# Nanobody variants against the transcriptional regulator MraZ

The target was the transcriptional regulator MraZ from Alphaproteobacteria.

Target sequence: MVSEAFRGEFYQKVDSKARVSIPAAFRRILEAEDASTTESRPRVYMVYGGKNRNFVECYSKAGADALAAKIEGMEMGSPERDRAERDLISRSVMVEIEPDGRIVLPLKVRAKMGFSAEESAGEAAFAGFTNRFKLYRREVYDAENEDDDDDGVDPLALVGRASRAG

Starting nanobody (VHH), numbered sequentially along the chain: EVQLVESGGGLVQPGGSLTLSCAASGSTSGIDVMAWYRQAPGKKRELVAGIWRAGLTIYMDSVKGRFTISRDNAKNSVYLQMNSLRAEDTAVYYCAALESFGDDAGNYGLYWGQGTLVTVSS

Structure prediction before any mutation:
Amino acid sequence: MVSEAFRGEFYQKVDSKARVSIPAAFRRILEAEDASTTESRPRVYMVYGGKNRNFVECYSKAGADALAAKIEGMEMGSPERDRAERDLISRSVMVEIEPDGRIVLPLKVRAKMGFSAEESAGEAAFAGFTNRFKLYRREVYDAENEDDDDDGVDPLALVGRASRAG
Amino acid sequence: EVQLVESGGGLVQPGGSLTLSCAASGSTSGIDVMAWYRQAPGKKRELVAGIWRAGLTIYMDSVKGRFTISRDNAKNSVYLQMNSLRAEDTAVYYCAALESFGDDAGNYGLYWGQGTLVTVSS
């Protein structure tokens, strides 16, 4: 199976019932990486854990399974594994994509993004990060990405620095 | 469960300033986002400003540059500094807390204070 990267930035309206369209490019990857039957709707796995995260991290079925497998390789009972399980497994929810390409944001996902039930509408940012995408309230995305790499380093040089792993 | 108590509202002339305070008490460890909302007579409640546990802030367009939200995690308190106030800022201001994790305070916790009235009038 050849995995296609989640690429791009997309802005989508969130309606008063907390429904949001998944960008078509991301939906195609979610469908392709979900080996479910032809009768099941594609799934997205939404991680809302992590106190220092200002986003929800989203995975395909295959991506979610790969994450779980990495966690299962950690030392049983270690504090690090317990924290990973709490923030990435317990604080995660599966959502089915409706036939029209929309999802309903679960309440805990909404809370993590900073959307209250009292808001009439809003805007979400979807940002691709290779094997997953991140979901933000639009204002958070704009604020978090304001001038965060003011060191003048060419992005391709960063890729070269981390090319060897032990 | 979480209790929120606002203070600092009042009557102020256009161009004036006020600071609103909100203290959270109870089981606050699961609160990730705190915010100020406002509701003017005959209007729906709207987000004014929000602040995440890590300090990231957002503002509605009409208050950017005039209002500043801040948070003291040690005191479980959030503040709204309101400068250059205008008549259209007249509203009841509500403190809100959004609980994403922690002690499972039911329904993924959205908590409101009782509100504090801000009137901007000459």

All structures and outcomes here were computed predictions, and none was confirmed by experiment.

## Round 1: Leu110Ile

Leu110Ile, in the binder's CDR3, was predicted to improve binding over the starting design. Both side chains rested against Ser116 in a target loop, and binder Ser100 gained a contact with target Ala111. Isoleucine branches closer to the backbone than leucine, which may have settled CDR3 differently against the target. The edit was kept.

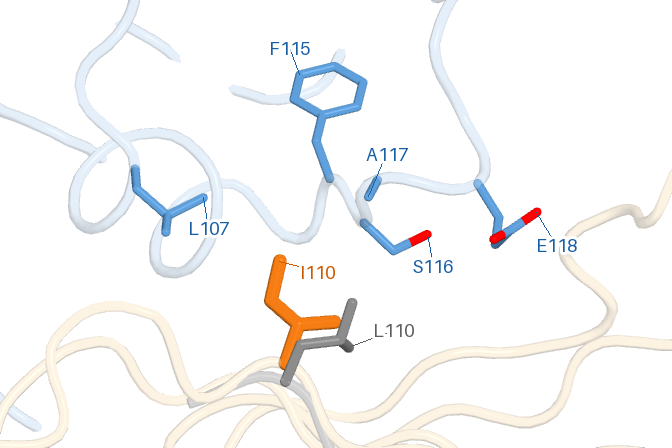
Leu110Ile near target Leu107, Phe115, Ser116 and Glu118, with the old side chain in gray, the new one in orange and the target residues in blue. Dashes in these pictures mark polar contacts in a single prediction; only those that persist from model to model count as bonds in the text.

## Round 2: Phe101Leu

With Phe101Leu in CDR3, the variant ranked about level with the best design so far. Leucine retained the ring's contacts with target Lys51 and Arg91 and added a backbone hydrogen bond to Arg91. Binder Arg53 no longer lay near the like-charged Lys51, but binder Ser100 lost its hydrogen bond to the backbone of target Lys112. These changes may have offset one another, and phenylalanine stayed.

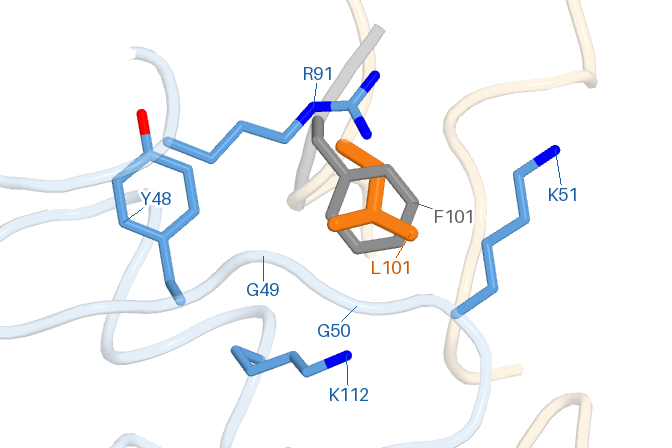
Phe101Leu beside target Tyr48, Gly49, Lys51, Arg91 and Lys112.

## Round 3: Leu98Phe

The CDR3 edit Leu98Phe made the modelled interaction stronger. Leucine had touched target Ala111 and Gly114, whereas phenylalanine also reached Phe115 and Ser116. The broader ring's coverage of this loop apparently outweighed the contacts lost between binder Trp52 and target Gly114, and between binder Ser100 and target Ala111. Phe98 was carried forward with Ile110.

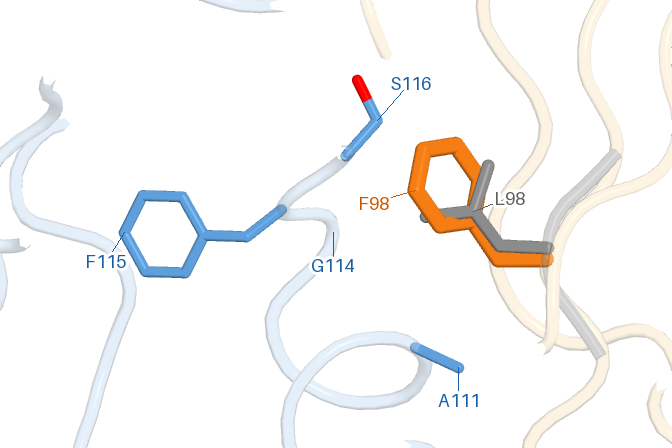
Leu98Phe with target Ala111, Gly114, Phe115 and Ser116.

## Round 4: Gly102Tyr

Gly102Tyr, also in CDR3, was predicted to impair binding and was dropped. Glycine had made a backbone hydrogen bond to target Lys108, a residue that tyrosine only grazed. Binder Phe101 also lost contact with target Lys112, although binder Ala54 picked up target Asn52. Glycine permits backbone angles that other residues resist, and the loop may have needed that freedom to reach Lys108.

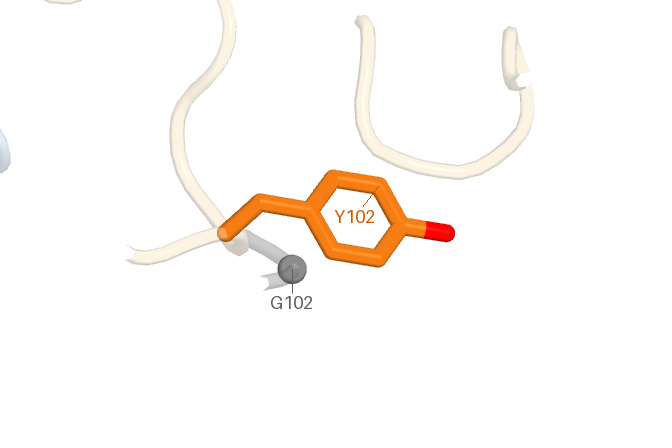
Gly102Tyr, with no target residue near enough to be drawn.

## Round 5: Trp52Asn

After Trp52Asn in CDR2, the modelled interface deteriorated sharply. Tryptophan had lain against target Asn54 and Val140 while hydrogen bonding to the backbone of Lys112. The variant could not be placed reliably on the target, so its contacts were unknown. Asparagine can donate a hydrogen bond, but was probably too short to bridge these separate stretches of the target. Trp52 was retained.

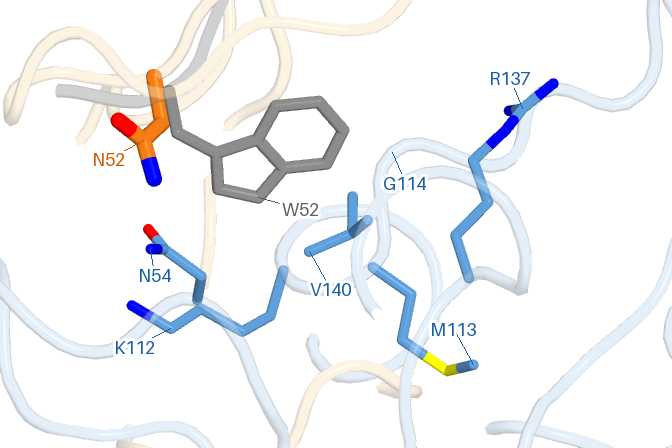
Trp52Asn laid onto the earlier design's pose, among target Asn54, Lys112, Gly114 and Val140.

## Round 6: Ser100Arg

Ser100Arg in CDR3 ranked far lower than the best design so far and was discarded. Serine had sat against target Lys112 and hydrogen bonded to its backbone, while the arginine variant had no dependable binding orientation. A long side chain was probably hard to fit so near the target's backbone, and the nearby lysines may have added repulsion.

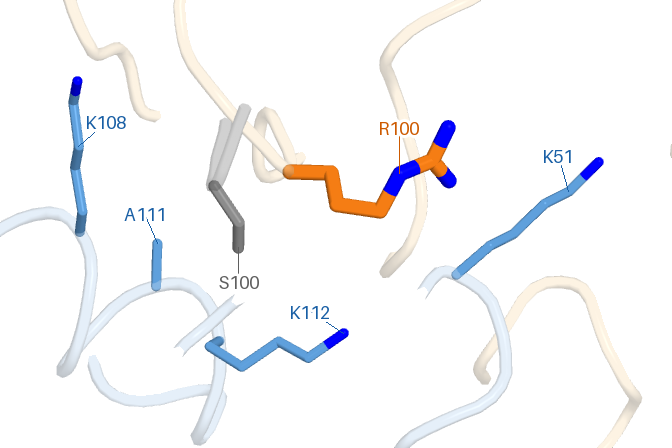
Ser100Arg with target Lys51, Lys108, Ala111 and Lys112.

## Round 7: Val33Asp

The variant carrying Val33Asp in CDR1 was predicted to bind far worse. Valine had covered target Gly114, but with aspartate the arrangement of the complex was uncertain. Burying a carboxylate strips away its water, and glycine offers no countercharge in return, which could account for the loss. Valine stayed in place.

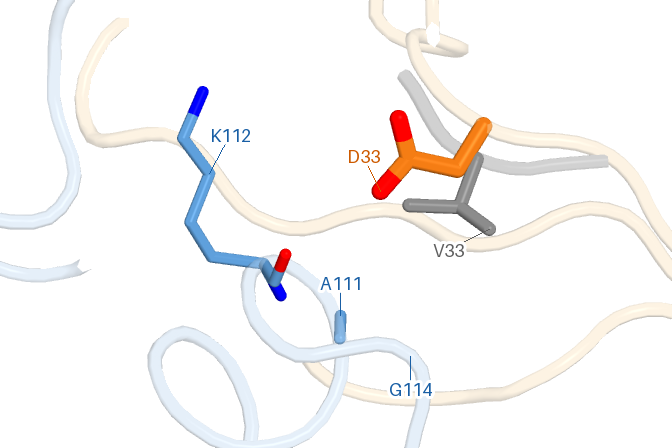
Val33Asp superimposed on the earlier design's pose, near target Ala111, Lys112 and Gly114.

## Round 8: Phe101Leu

Phe101Leu, now in a design containing Phe98, again left predicted binding essentially unchanged. Leucine held on to target Gly49, Lys51 and Arg91 and gained a backbone hydrogen bond to Arg91, but missed Tyr48 and Lys112. Binder Ser100 gained contact with target Ala111 and lost its hydrogen bond to Lys112. The aromatic ring seemed dispensable, though the edit was not adopted.

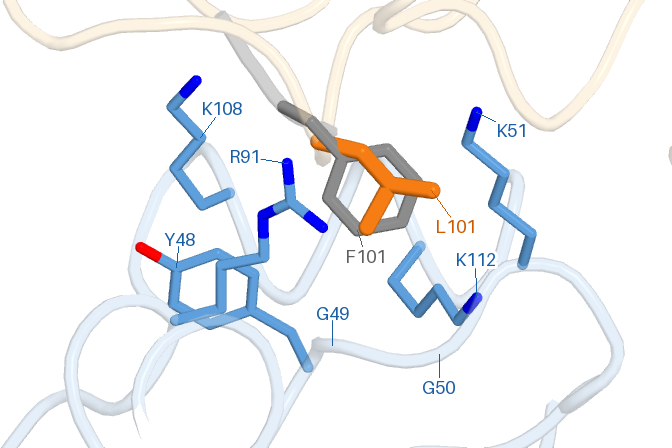
Phe101Leu among target Tyr48, Gly49, Lys51, Arg91, Lys108 and Lys112.

## Round 9: Ser29Glu

Ser29Glu in CDR1 made no appreciable difference to the ranking. Serine and glutamate alike only brushed target Lys51, so the opposite charges formed no salt bridge. Binder Ala54 gained a contact with target Asn52, without evident benefit. The glutamate was probably too peripheral to matter, and it was not carried forward.

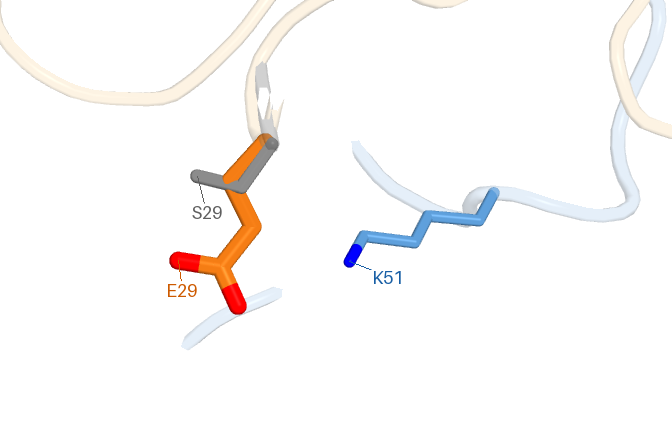
Ser29Glu next to target Lys51.

## Round 10: Phe101Arg

With Phe101Arg in CDR3, the modelled interaction was about as strong as before. Arginine lost the ring's contacts with target Tyr48, Gly49 and Lys112, but still lay along Lys51 and Arg91 and made a backbone hydrogen bond to Arg91. Binder Ser100 again traded its hydrogen bond for contact with target Ala111. The new positive charge sat close to Arg91 and Lys112, a cost perhaps balanced by the added hydrogen bond and by arginine's hydrocarbon stem acting much as leucine had. Phe101 remained.

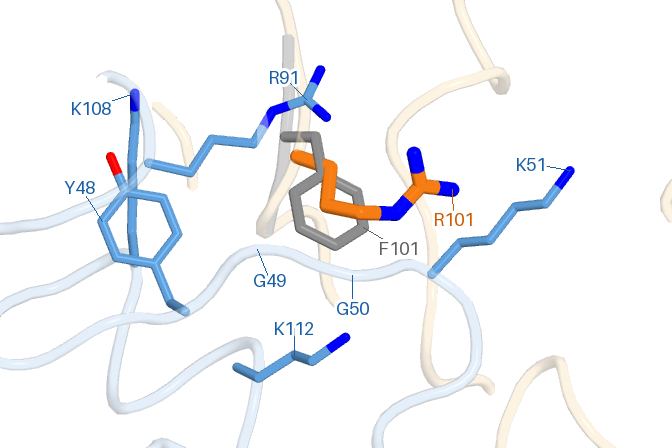
Phe101Arg alongside target Tyr48, Gly49, Lys51, Arg91 and Lys112.

## Round 11: Leu56His

Leu56His in CDR2 was predicted to impair binding severely and was rejected. Leucine had nestled between target Asn54 and the helix residues Val140, Ala143 and Glu144. No trustworthy placement emerged for the variant. Histidine's flat, polar ring was plausibly a poor match for the nonpolar patch formed by Val140 and Ala143.

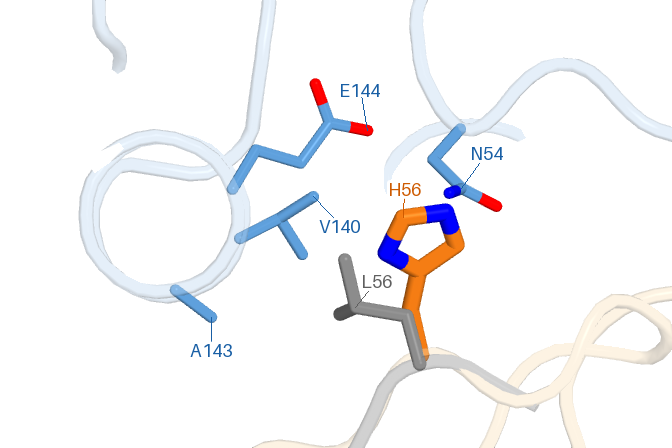
Leu56His overlaid on the earlier design's pose, with target Asn54, Val140, Ala143 and Glu144.

## Round 12: Ser100Asp

The CDR3 edit Ser100Asp left the modelled interaction much weaker, and serine was kept. Serine had touched target Lys112 and bonded to its backbone, whereas the variant's position was too uncertain to assign contacts. Aspartate might have been expected to suit the surrounding lysines, yet both charges had now fared badly here. This suggested that serine's small size or neutral hydroxyl mattered more than charge pairing.

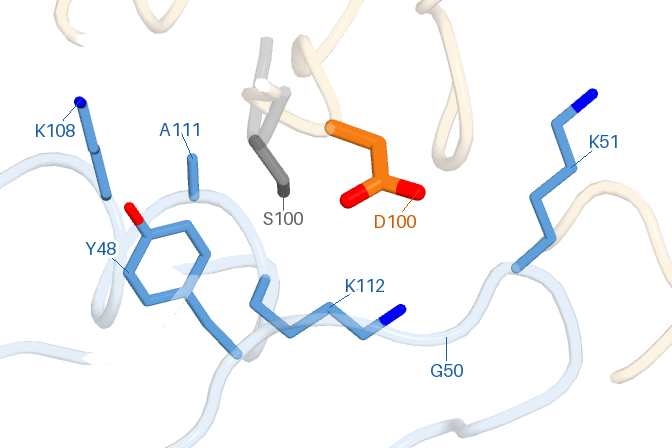
Ser100Asp near target Tyr48, Lys51, Lys108, Ala111 and Lys112.

## Round 13: Ile58Arg

Ile58Arg in CDR2 ranked far below the best design so far. Isoleucine had leaned on target Arg137, Glu139 and Val140, and the variant yielded no convincing complex. Although Glu139 offered a possible charge partner, arginine may have disrupted the compact nonpolar contact with Val140 or been repelled by Arg137. The edit was set aside.

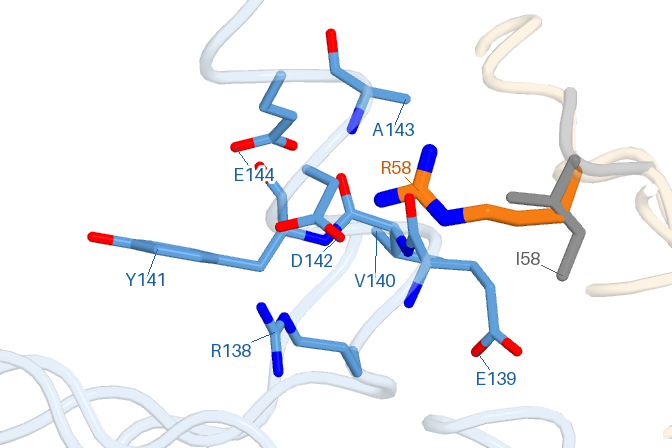
Ile58Arg placed on the earlier design's pose, beside the target stretch from Arg138 to Glu144.

## Round 14: Leu56Ile

With Leu56Ile in CDR2, the modelled interface improved, and the edit was kept. Isoleucine met the same target residues as leucine: Asn54, Val140, Ala143 and Glu144. Elsewhere, binder Ala54 gained contact with target Asn52, while binder Phe101 lost contact with target Lys112. These shifts did not clearly explain the gain. Unlike histidine, isoleucine preserved the aliphatic character of the position, and its shape may have fitted the helix more closely.

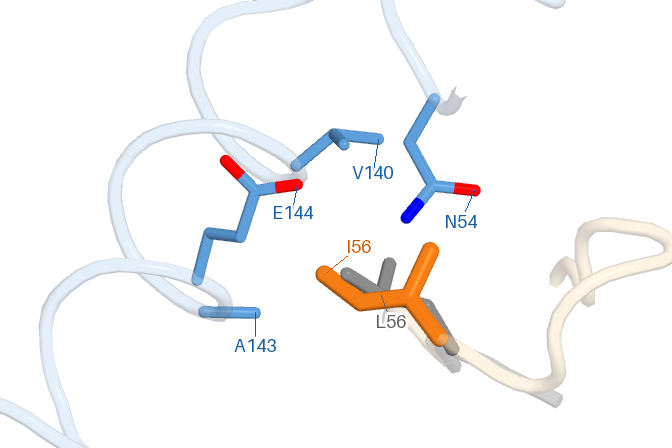
Leu56Ile with target Asn54, Val140, Ala143 and Glu144.

## Round 15: Ser100Asn

The CDR3 variant Ser100Asn was predicted to bind much worse and was not retained. Asparagine still touched target Lys112, but lost serine's hydrogen bond to that backbone and its contact with Ala111. Binder Phe101 also parted from target Tyr48. The hydrogen bond had disappeared without a net penalty in the Phe101 variants, so its loss alone seemed an insufficient explanation. Arginine, aspartate and asparagine are all larger than serine, which pointed to limited room.

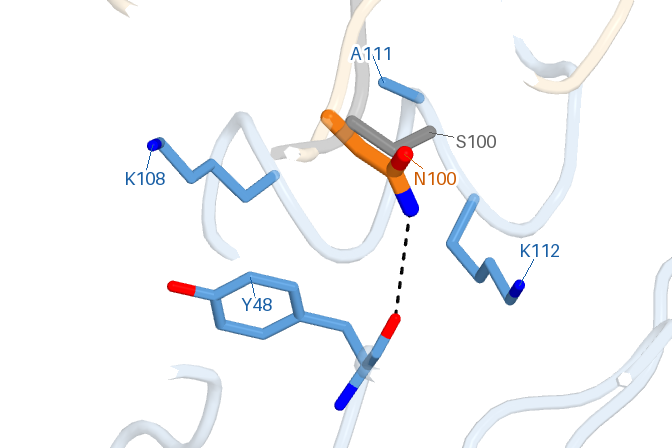
Ser100Asn beside target Tyr48, Lys108, Ala111 and Lys112.

## Final design

The best design overall carried Leu56Ile/Leu98Phe/Leu110Ile. It ranked far higher than the start, and its interface was predicted with confidence.

Final sequence: EVQLVESGGGLVQPGGSLTLSCAASGSTSGIDVMAWYRQAPGKKRELVAGIWRAGITIYMDSVKGRFTISRDNAKNSVYLQMNSLRAEDTAVYYCAAFESFGDDAGNYGIYWGQGTLVTVSS

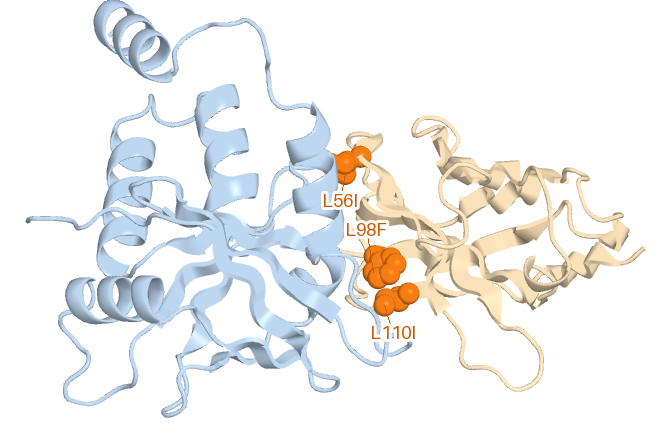
The whole final complex, with the target in pale blue, the binder in pale orange and the side chains that differ from the start as orange spheres.

## What MraZ wants from a binder

The predictions favored nonpolar coverage of two target surfaces. Along Ala111 to Ser116, the preferred binder residues were a broad aromatic ring at 98 and branched aliphatic side chains at 33 and 110. At the helix containing Val140, they were isoleucines at 56 and 58, with Trp52 bridging the two surfaces. A salt bridge from binder Asp32 to target Lys112 and a hydrogen bond from binder Tyr37 to target Ser116 accompanied this packing, though no edit tested them.

In CDR3, the predictions favored a small serine at 100, close to the backbone of target Lys112, and glycine over tyrosine at 102. Binder position 101 tolerated leucine or arginine, and position 29 tolerated glutamate, all without gain. The changes to avoid, by the same predictions, were larger side chains at 100 and polar or charged replacements at 33, 52, 56 and 58, even where an opposite charge lay nearby on the target.